# Antibody variants against a CopG family transcriptional regulator

The target is a CopG family transcriptional regulator from Cyanobacteriota.

Target sequence: MNDNQEIKITLSVGEVNQILDALGNLSYRQVYQLIGKIQRQAEDQLQPPANSHSIHPETKTVSE

Starting antibody Fv, with heavy (HC) and light (LC) chains each numbered sequentially: VH: QVQLVQSGAEVKKPGASVKVSCKASGYSLIPYIVHWVRQAPGQGLEWMGRIFTTGTHIKYAPRLQDRVTMTRDTSTSTVYMELSSLRSEDTAVYYCARNEGDEVFAYWGQGTTVTVSS VL: DVVMTQSPLSLPVTLGQPASISCKSSQSLVDSDGNNLLHWFQQRPGQSPRRLIYKASNRASGVPDRFSGSGSGTDFTLKISRVEAEDVGVYYCMQSYESPFTFGQGTRLEIK

Structure prediction before any mutation:
Amino acid sequence: MNDNQEIKITLSVGEVNQILDALGNLSYRQVYQLIGKIQRQAEDQLQPPANSHSIHPETKTVSE
Amino acid sequence: QVQLVQSGAEVKKPGASVKVSCKASGYSLIPYIVHWVRQAPGQGLEWMGRIFTTGTHIKYAPRLQDRVTMTRDTSTSTVYMELSSLRSEDTAVYYCARNEGDEVFAYWGQGTTVTVSS
Amino acid sequence: DVVMTQSPLSLPVTLGQPASISCKSSQSLVDSDGNNLLHWFQQRPGQSPRRLIYKASNRASGVPDRFSGSGSGTDFTLKISRVEAEDVGVYYCMQSYESPFTFGQGTRLEIK
């Protein structure tokens, strides 16, 4: 068994936001990495196609 | 570039309340964490609490939990911090700060000066 | 609450010379993945604090490479390899390991 095996799941924006809200109620140190990972992956899929920003944690999401 | 713009300076009497706003530039469909931090004149920094921009549950610093309320308005990308029963020791600059991914306090607002004087 | 203790509280430095600031926590800040939840912020005179170092050693975006962070557990250090005039200000460490998040007292860096 490999707990680090990655899977892909399709969720709506609303479902992602429900998950993030639920995680926000837990201890920060337990969930901060998962919250950041979910946010980054979701935001990367919502970026305009002409924007080729880096995926690194230092990459900022531009909303305009 | 993420910018956080806060409401203007406030002068209040003891016993009153103050509500400070923090508005993020642009639009985001994905929630993020906003923190509130204050700094009394000539003093260090004190964390007051945090809120997700879409959630109803928040974390308050225990020392302030009876007097602080944090709320949000997702249609305007604005979060609010309200501090009630003001005392002179609540005189401070109030900052909002936002996380980005796993980086805490990646962006800070310009600060809102609240002066409580009798 | 986790107590964060900085030293020195005042740090006069000659331009071009190195500077070092210590931050000690009252308990370990290491999470279950081995990350240190200790962060550094810089506040220049009259300005808001700004990001500097996160998770002990990661330089935030836009921060010059003369800034570095190190340490683990309860003992952490911020270093500036060659101090420049724009580095004047107060430096704060902060822990995000346990609520409430807490800051050190601040270290005021001055050019002598």

All structures and binding effects described here come from computation rather than measurement.

## 1. LC p.Tyr97Phe

Can I order LC p.Tyr97Phe without worrying about losing binding?

Prediction: Yes, binding is expected to hold steady. In CDR-L3, Tyr97 rests against target Arg29 and hydrogen bonds to it through the backbone. Phenylalanine keeps both interactions, which suggests that the tyrosine hydroxyl adds little. The starting design remains the baseline.

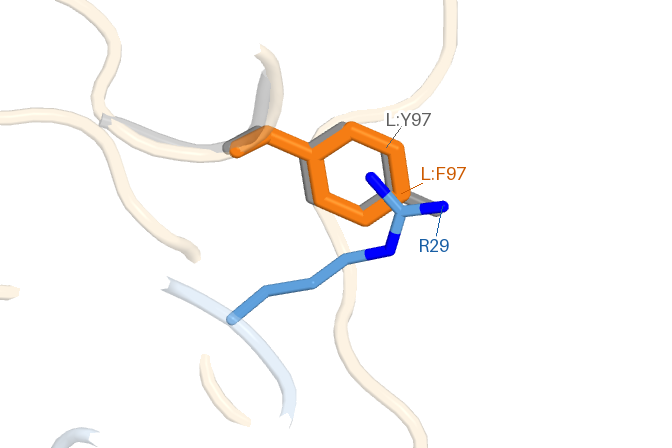
LC p.Tyr97Phe beside target Arg29, with the old side chain in gray, the new one in orange and target residues in blue. Throughout, dashed lines are the polar contacts of just the one model drawn; a bond that most other predictions lack is treated as absent in the text.

## 2. HC p.Gly101Tyr

Would HC p.Gly101Tyr help or hurt the interaction with the target?

Prediction: It helps, with a large gain in computed binding. Gly101 in CDR-H3 has no side chain and only grazes target Gly36 and Gln39. Tyrosine lies against Gly36, Gln39, Arg40 and Glu43 along a target helix, and hydrogen bonds to Glu43.

A glycine in a helix leaves room on its surface, so the gain plausibly comes from a broad ring covering the space over target Gly36. This variant becomes the baseline.

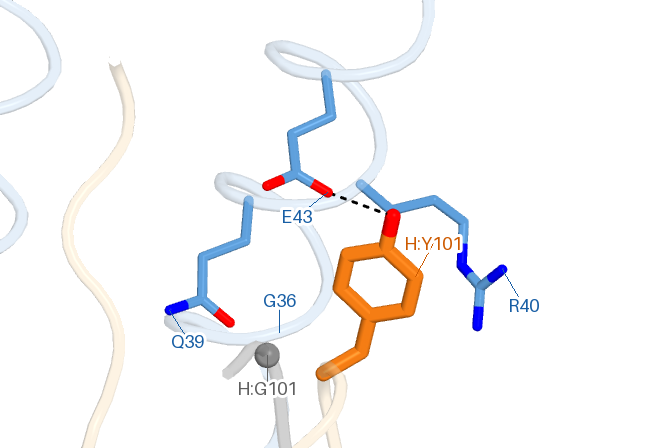
HC p.Gly101Tyr with target Gly36, Gln39, Arg40 and Glu43.

## 3. HC p.Ile30Pro

Which direction does binding move with HC p.Ile30Pro?

Prediction: Modelled binding moves downward. Ile30 in CDR-H1 nestles against target Gln39, Ala42, Glu43 and Leu46. Proline no longer reaches Leu46, and neighboring HC Leu29 loses its backbone hydrogen bond to target Asn17.

Proline is shorter than isoleucine and constrains the backbone, so it probably gives up hydrophobic contact while also disturbing the loop. The baseline keeps Ile30.

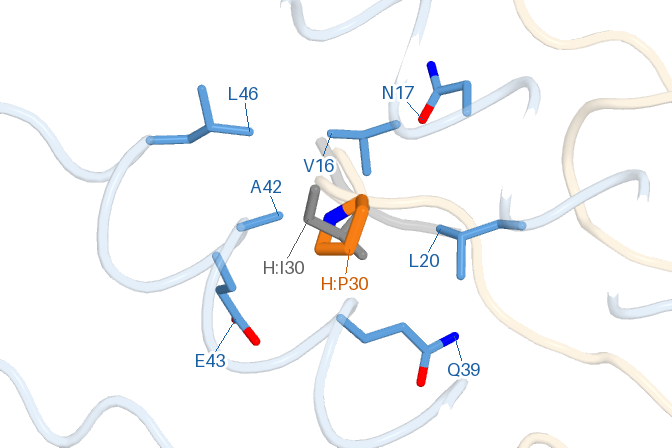
HC p.Ile30Pro among target residues including Asn17, Gln39, Ala42, Glu43 and Leu46.

## 4. HC p.Ile30Phe

Does the HC p.Ile30Phe variant outperform the baseline at binding?

Prediction: No, it is predicted to underperform. Phenylalanine retains the contacts with target Ala42, Glu43 and Leu46 and reaches Val13 and Val16, but leaves Gln39. Elsewhere, HC Leu29 picks up target Val13 and HC Ile33 picks up target Tyr28.

Touching more of the target is therefore no guarantee of improvement. The rigid ring may fit between these helices less well than a branched aliphatic side chain does. Ile30 stays.

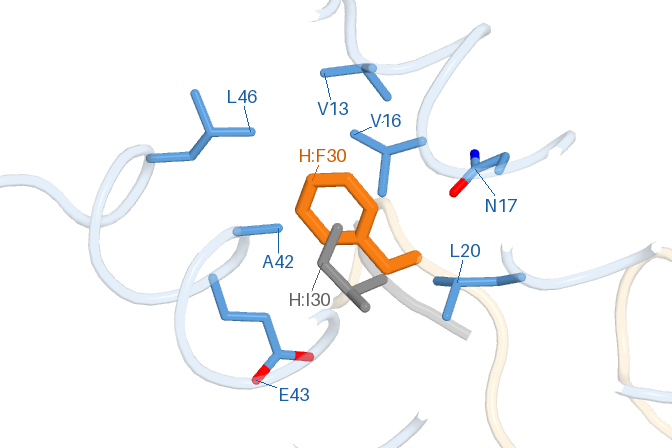
HC p.Ile30Phe among target residues including Val13, Val16, Ala42, Glu43 and Leu46.

## 5. LC p.Glu98Tyr

Can I order LC p.Glu98Tyr without risking weaker binding?

Prediction: No, binding is expected to drop. This CDR-L3 position only brushes target Arg29, as either glutamate or tyrosine, so the contacts do not explain the result. One possibility is that the negative charge attracts the arginine from a distance, which neutral tyrosine cannot do. The baseline retains Glu98.

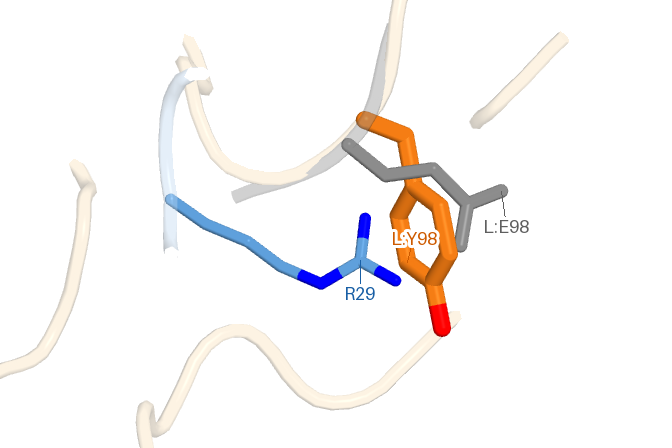
LC p.Glu98Tyr with target Arg29.

## 6. HC p.Tyr27Phe

Would HC p.Tyr27Phe help or hurt the interaction?

Prediction: Neither, really, as computed binding is about the same. Neither ring makes lasting contact with the target from this CDR-H1 position, so removing the hydroxyl appears to leave the interface alone. The mutation is not carried forward.

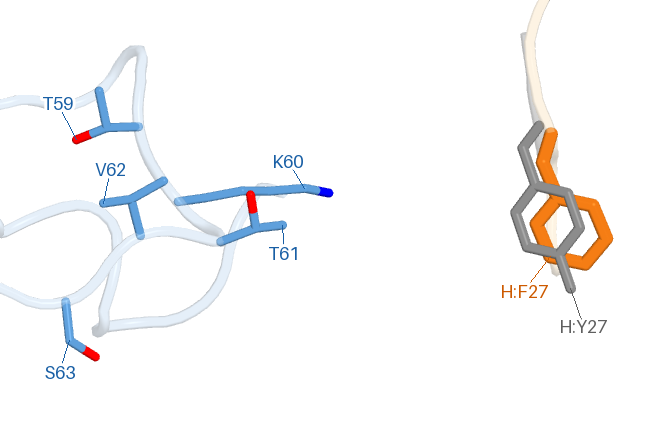
HC p.Tyr27Phe with the target stretch from Thr59 to Ser63.

## 7. HC p.His57Ser

Which way does binding move with HC p.His57Ser?

Prediction: Predicted binding moves upward. In the baseline, His57 of CDR-H2 sits against target Asp21, Gly24 and Asn25, with hydrogen bonds to Asp21 and Asn25. Serine keeps the Gly24 contact and a bond to Asn25, bonds to Asp21 through its own backbone, and adds a bond to the backbone of Gly24. HC Arg50 also gains a hydrogen bond to that backbone.

A small polar residue may let the loop settle closer to the main chain that target Gly24 leaves exposed. The mutation joins HC p.Gly101Tyr in the baseline.

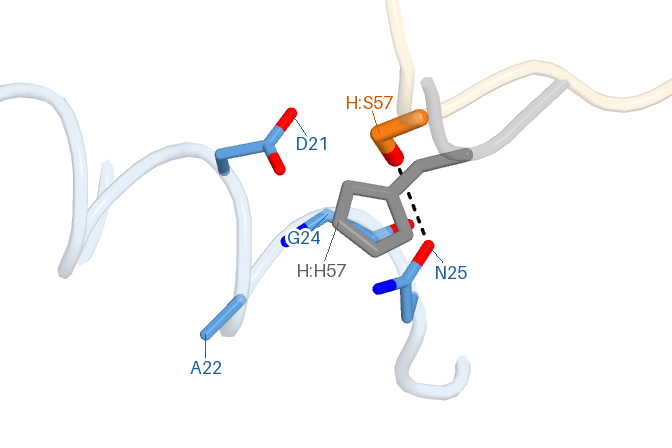
HC p.His57Ser with target Asp21, Ala22, Gly24 and Asn25.

## 8. HC p.Ser28Asn

Does the HC p.Ser28Asn variant bind better than the baseline?

Prediction: No, the two are expected to perform alike. Ser28 in CDR-H1 only skims target Glu43, and asparagine finds no stable partner. HC Leu29 loses its backbone hydrogen bond to target Asn17, while HC Tyr32 loses its packing against target Gln39 and Glu43. The contacts do not explain why these losses are tolerated. Ser28 is retained.

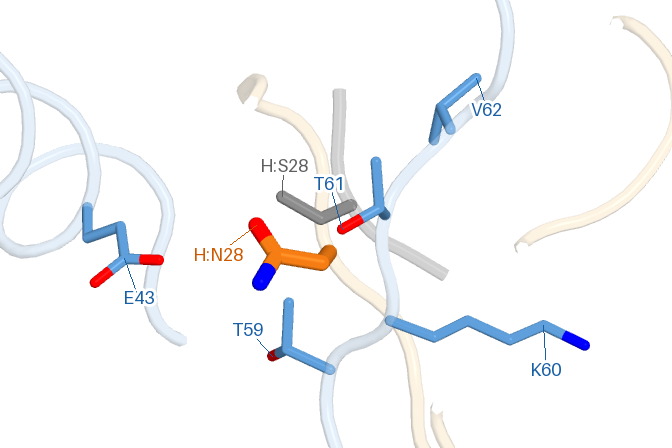
HC p.Ser28Asn with target Glu43 and Thr59 to Val62, showing the old binder superimposed on the new pose.

## 9. HC p.Pro31Ser

Can I order HC p.Pro31Ser without worrying about losing binding?

Prediction: Yes, binding is predicted to improve. Pro31 in CDR-H1 leans on target Asn17 and Leu20 and makes a backbone hydrogen bond to Gln39. Serine gives up that packing, keeps the Gln39 bond and adds a backbone bond to Asn17.

The surroundings shift too. HC Ser28 gains a hydrogen bond to target Glu43, and HC Leu29 trades target Leu46 for Val13. At target Asp21, HC Thr56 gains a backbone hydrogen bond as HC Thr54 loses its bond and packing.

Unlike proline, serine has a backbone NH to donate and allows more freedom, either of which may help the loop meet these polar residues. The mutation enters the baseline.

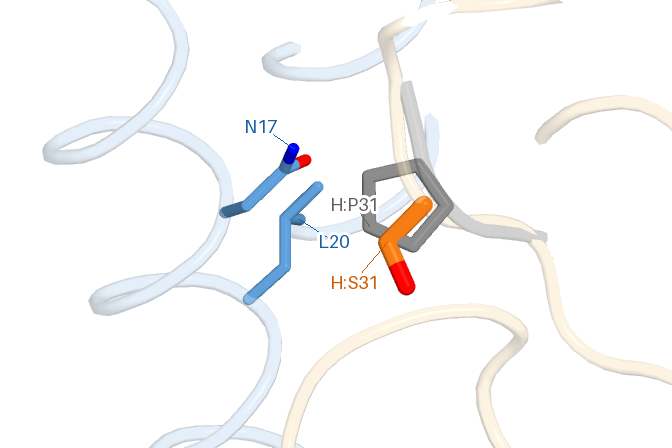
HC p.Pro31Ser with target Asn17 and Leu20.

## 10. LC p.Phe101Val

Would LC p.Phe101Val help or hurt the interaction with the target?

Prediction: Neither, with little change in modelled binding. Phe101 in CDR-L3 touches target Tyr28, and the shorter valine loses that contact. HC Val104 comes into contact with Tyr28 in this variant, which may offset the loss. The baseline keeps LC Phe101.

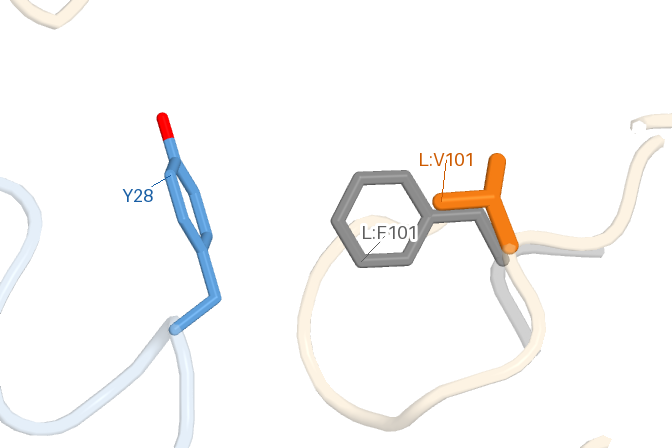
LC p.Phe101Val with target Tyr28.

## 11. LC p.Phe101Tyr

Which direction does binding move with LC p.Phe101Tyr?

Prediction: Nowhere much; computed binding stays about flat. Tyrosine meets target Tyr28 as phenylalanine does, and HC Val104 again gains contact there. The added hydroxyl forms no hydrogen bond with the target. Together with the valine variant, this suggests a tolerant position. The baseline is unchanged.

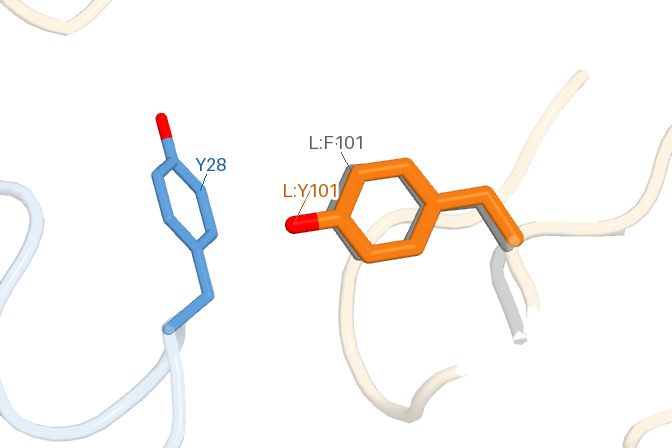
LC p.Phe101Tyr with target Tyr28.

## 12. HC p.Asn99Asp

Does the HC p.Asn99Asp variant outperform the baseline at binding?

Prediction: No, they are predicted to perform alike. Asn99 in CDR-H3 hydrogen bonds to target Tyr28, whereas aspartate, similar in size but negatively charged, makes only glancing contact. That bond seems to add little, perhaps because water can satisfy the same groups. Asn99 stays.

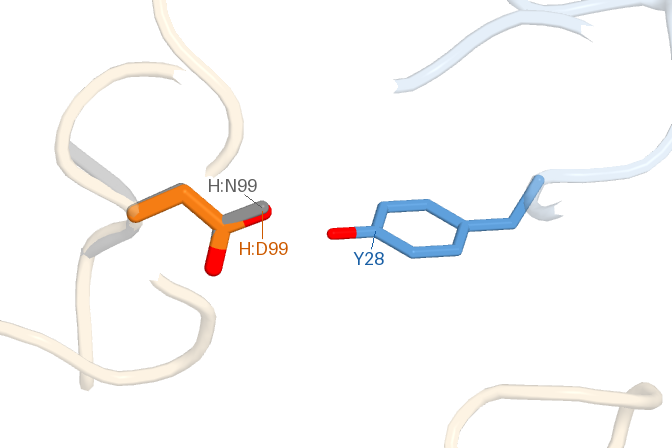
HC p.Asn99Asp with target Tyr28.

## 13. HC p.Tyr101Phe

Can I order HC p.Tyr101Phe without giving up binding?

Prediction: Yes, binding is expected to hold steady. Both rings cover target Gly36, Gln39 and Arg40 from CDR-H3. The hydrogen bond to target Glu43 seen in variant 2 is already absent from the current baseline.

This comparison isolates the hydroxyl and suggests that the ring supplies most of the advantage over glycine. The baseline keeps HC Tyr101.

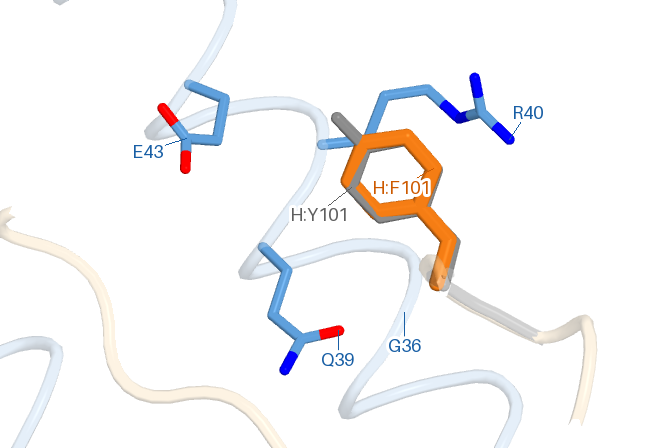
HC p.Tyr101Phe with target Gly36, Gln39, Arg40 and Glu43.

## 14. HC p.Thr54Tyr

Would HC p.Thr54Tyr help or hurt binding?

Prediction: Neither, as predicted binding stays about level. Thr54 in CDR-H2 now only brushes target Asn17 and Asp21. Tyrosine lies against Asn17, and HC Leu29 regains contact with target Leu46. A ring resting on a polar side chain may bury too little hydrophobic surface to matter. The mutation is left out.

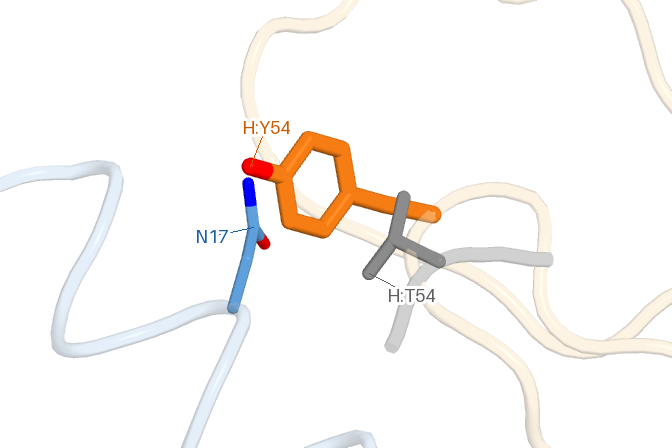
HC p.Thr54Tyr with target Asn17.

## 15. HC p.Ile30Glu

Which way does binding move with HC p.Ile30Glu?

Prediction: Computed binding moves downward. Where isoleucine spans target Gln39, Ala42, Glu43 and Leu46, glutamate holds no lasting contact. CDR-H1 rearranges around it. HC Ser28 now bonds to target Glu43 through its backbone and touches Leu46, while HC Leu29 moves to target Gln39, losing Val13 and its backbone bond to Asn17.

A negative charge probably suits neither the hydrophobic Ala42 and Leu46 nor the like-charged Glu43. The baseline keeps Ile30.

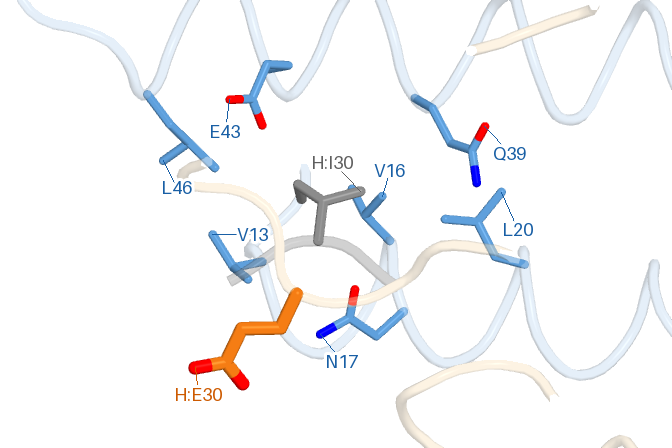
HC p.Ile30Glu among target residues including Val13, Asn17, Gln39, Glu43 and Leu46.

## The resulting design

The best design carries HC p.Gly101Tyr, HC p.His57Ser and HC p.Pro31Ser with an unchanged LC, and its predicted binding is far better than that of the start. Its interface is modelled with confidence.

Final sequence: VH: QVQLVQSGAEVKKPGASVKVSCKASGYSLISYIVHWVRQAPGQGLEWMGRIFTTGTSIKYAPRLQDRVTMTRDTSTSTVYMELSSLRSEDTAVYYCARNEYDEVFAYWGQGTTVTVSS VL: DVVMTQSPLSLPVTLGQPASISCKSSQSLVDSDGNNLLHWFQQRPGQSPRRLIYKASNRASGVPDRFSGSGSGTDFTLKISRVEAEDVGVYYCMQSYESPFTFGQGTRLEIK

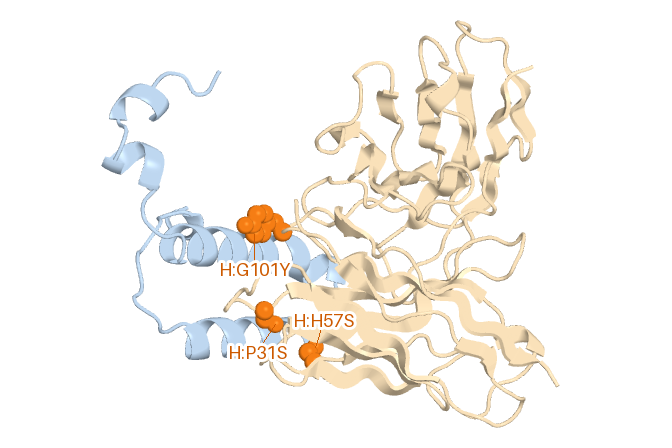
The whole final complex, with the target in pale blue, the binder in pale orange and side chains that differ from the start as orange spheres.

## What does this target want from a binder?

The predictions favor an aromatic ring at HC position 101, over target Gly36, Gln39 and Arg40, where tyrosine and phenylalanine serve about equally. At HC position 30 they favor the branched, hydrophobic isoleucine, reaching from target Gln39 to Leu46. At HC positions 31 and 57 they favor small, polar serine, which accompanies backbone hydrogen bonding around target Asn17, Asp21 and Gly24.

The LC meets target Tyr28, Arg29, Tyr32 and Gln33. Its contacts with Tyr32 and Gln33, made by Asp31, Asp33, Asn35, Leu37 and Lys55, are untested by mutation. Positions 97 and 101 on the LC, and 27, 28, 54 and 99 on the HC, tolerate the substitutions tried without a predicted gain.

The predictions argue against proline, phenylalanine or glutamate at HC position 30, and against replacing LC Glu98 with tyrosine. Overall, they favor matching each side chain's size and chemistry to its patch of the target over simply adding contacts.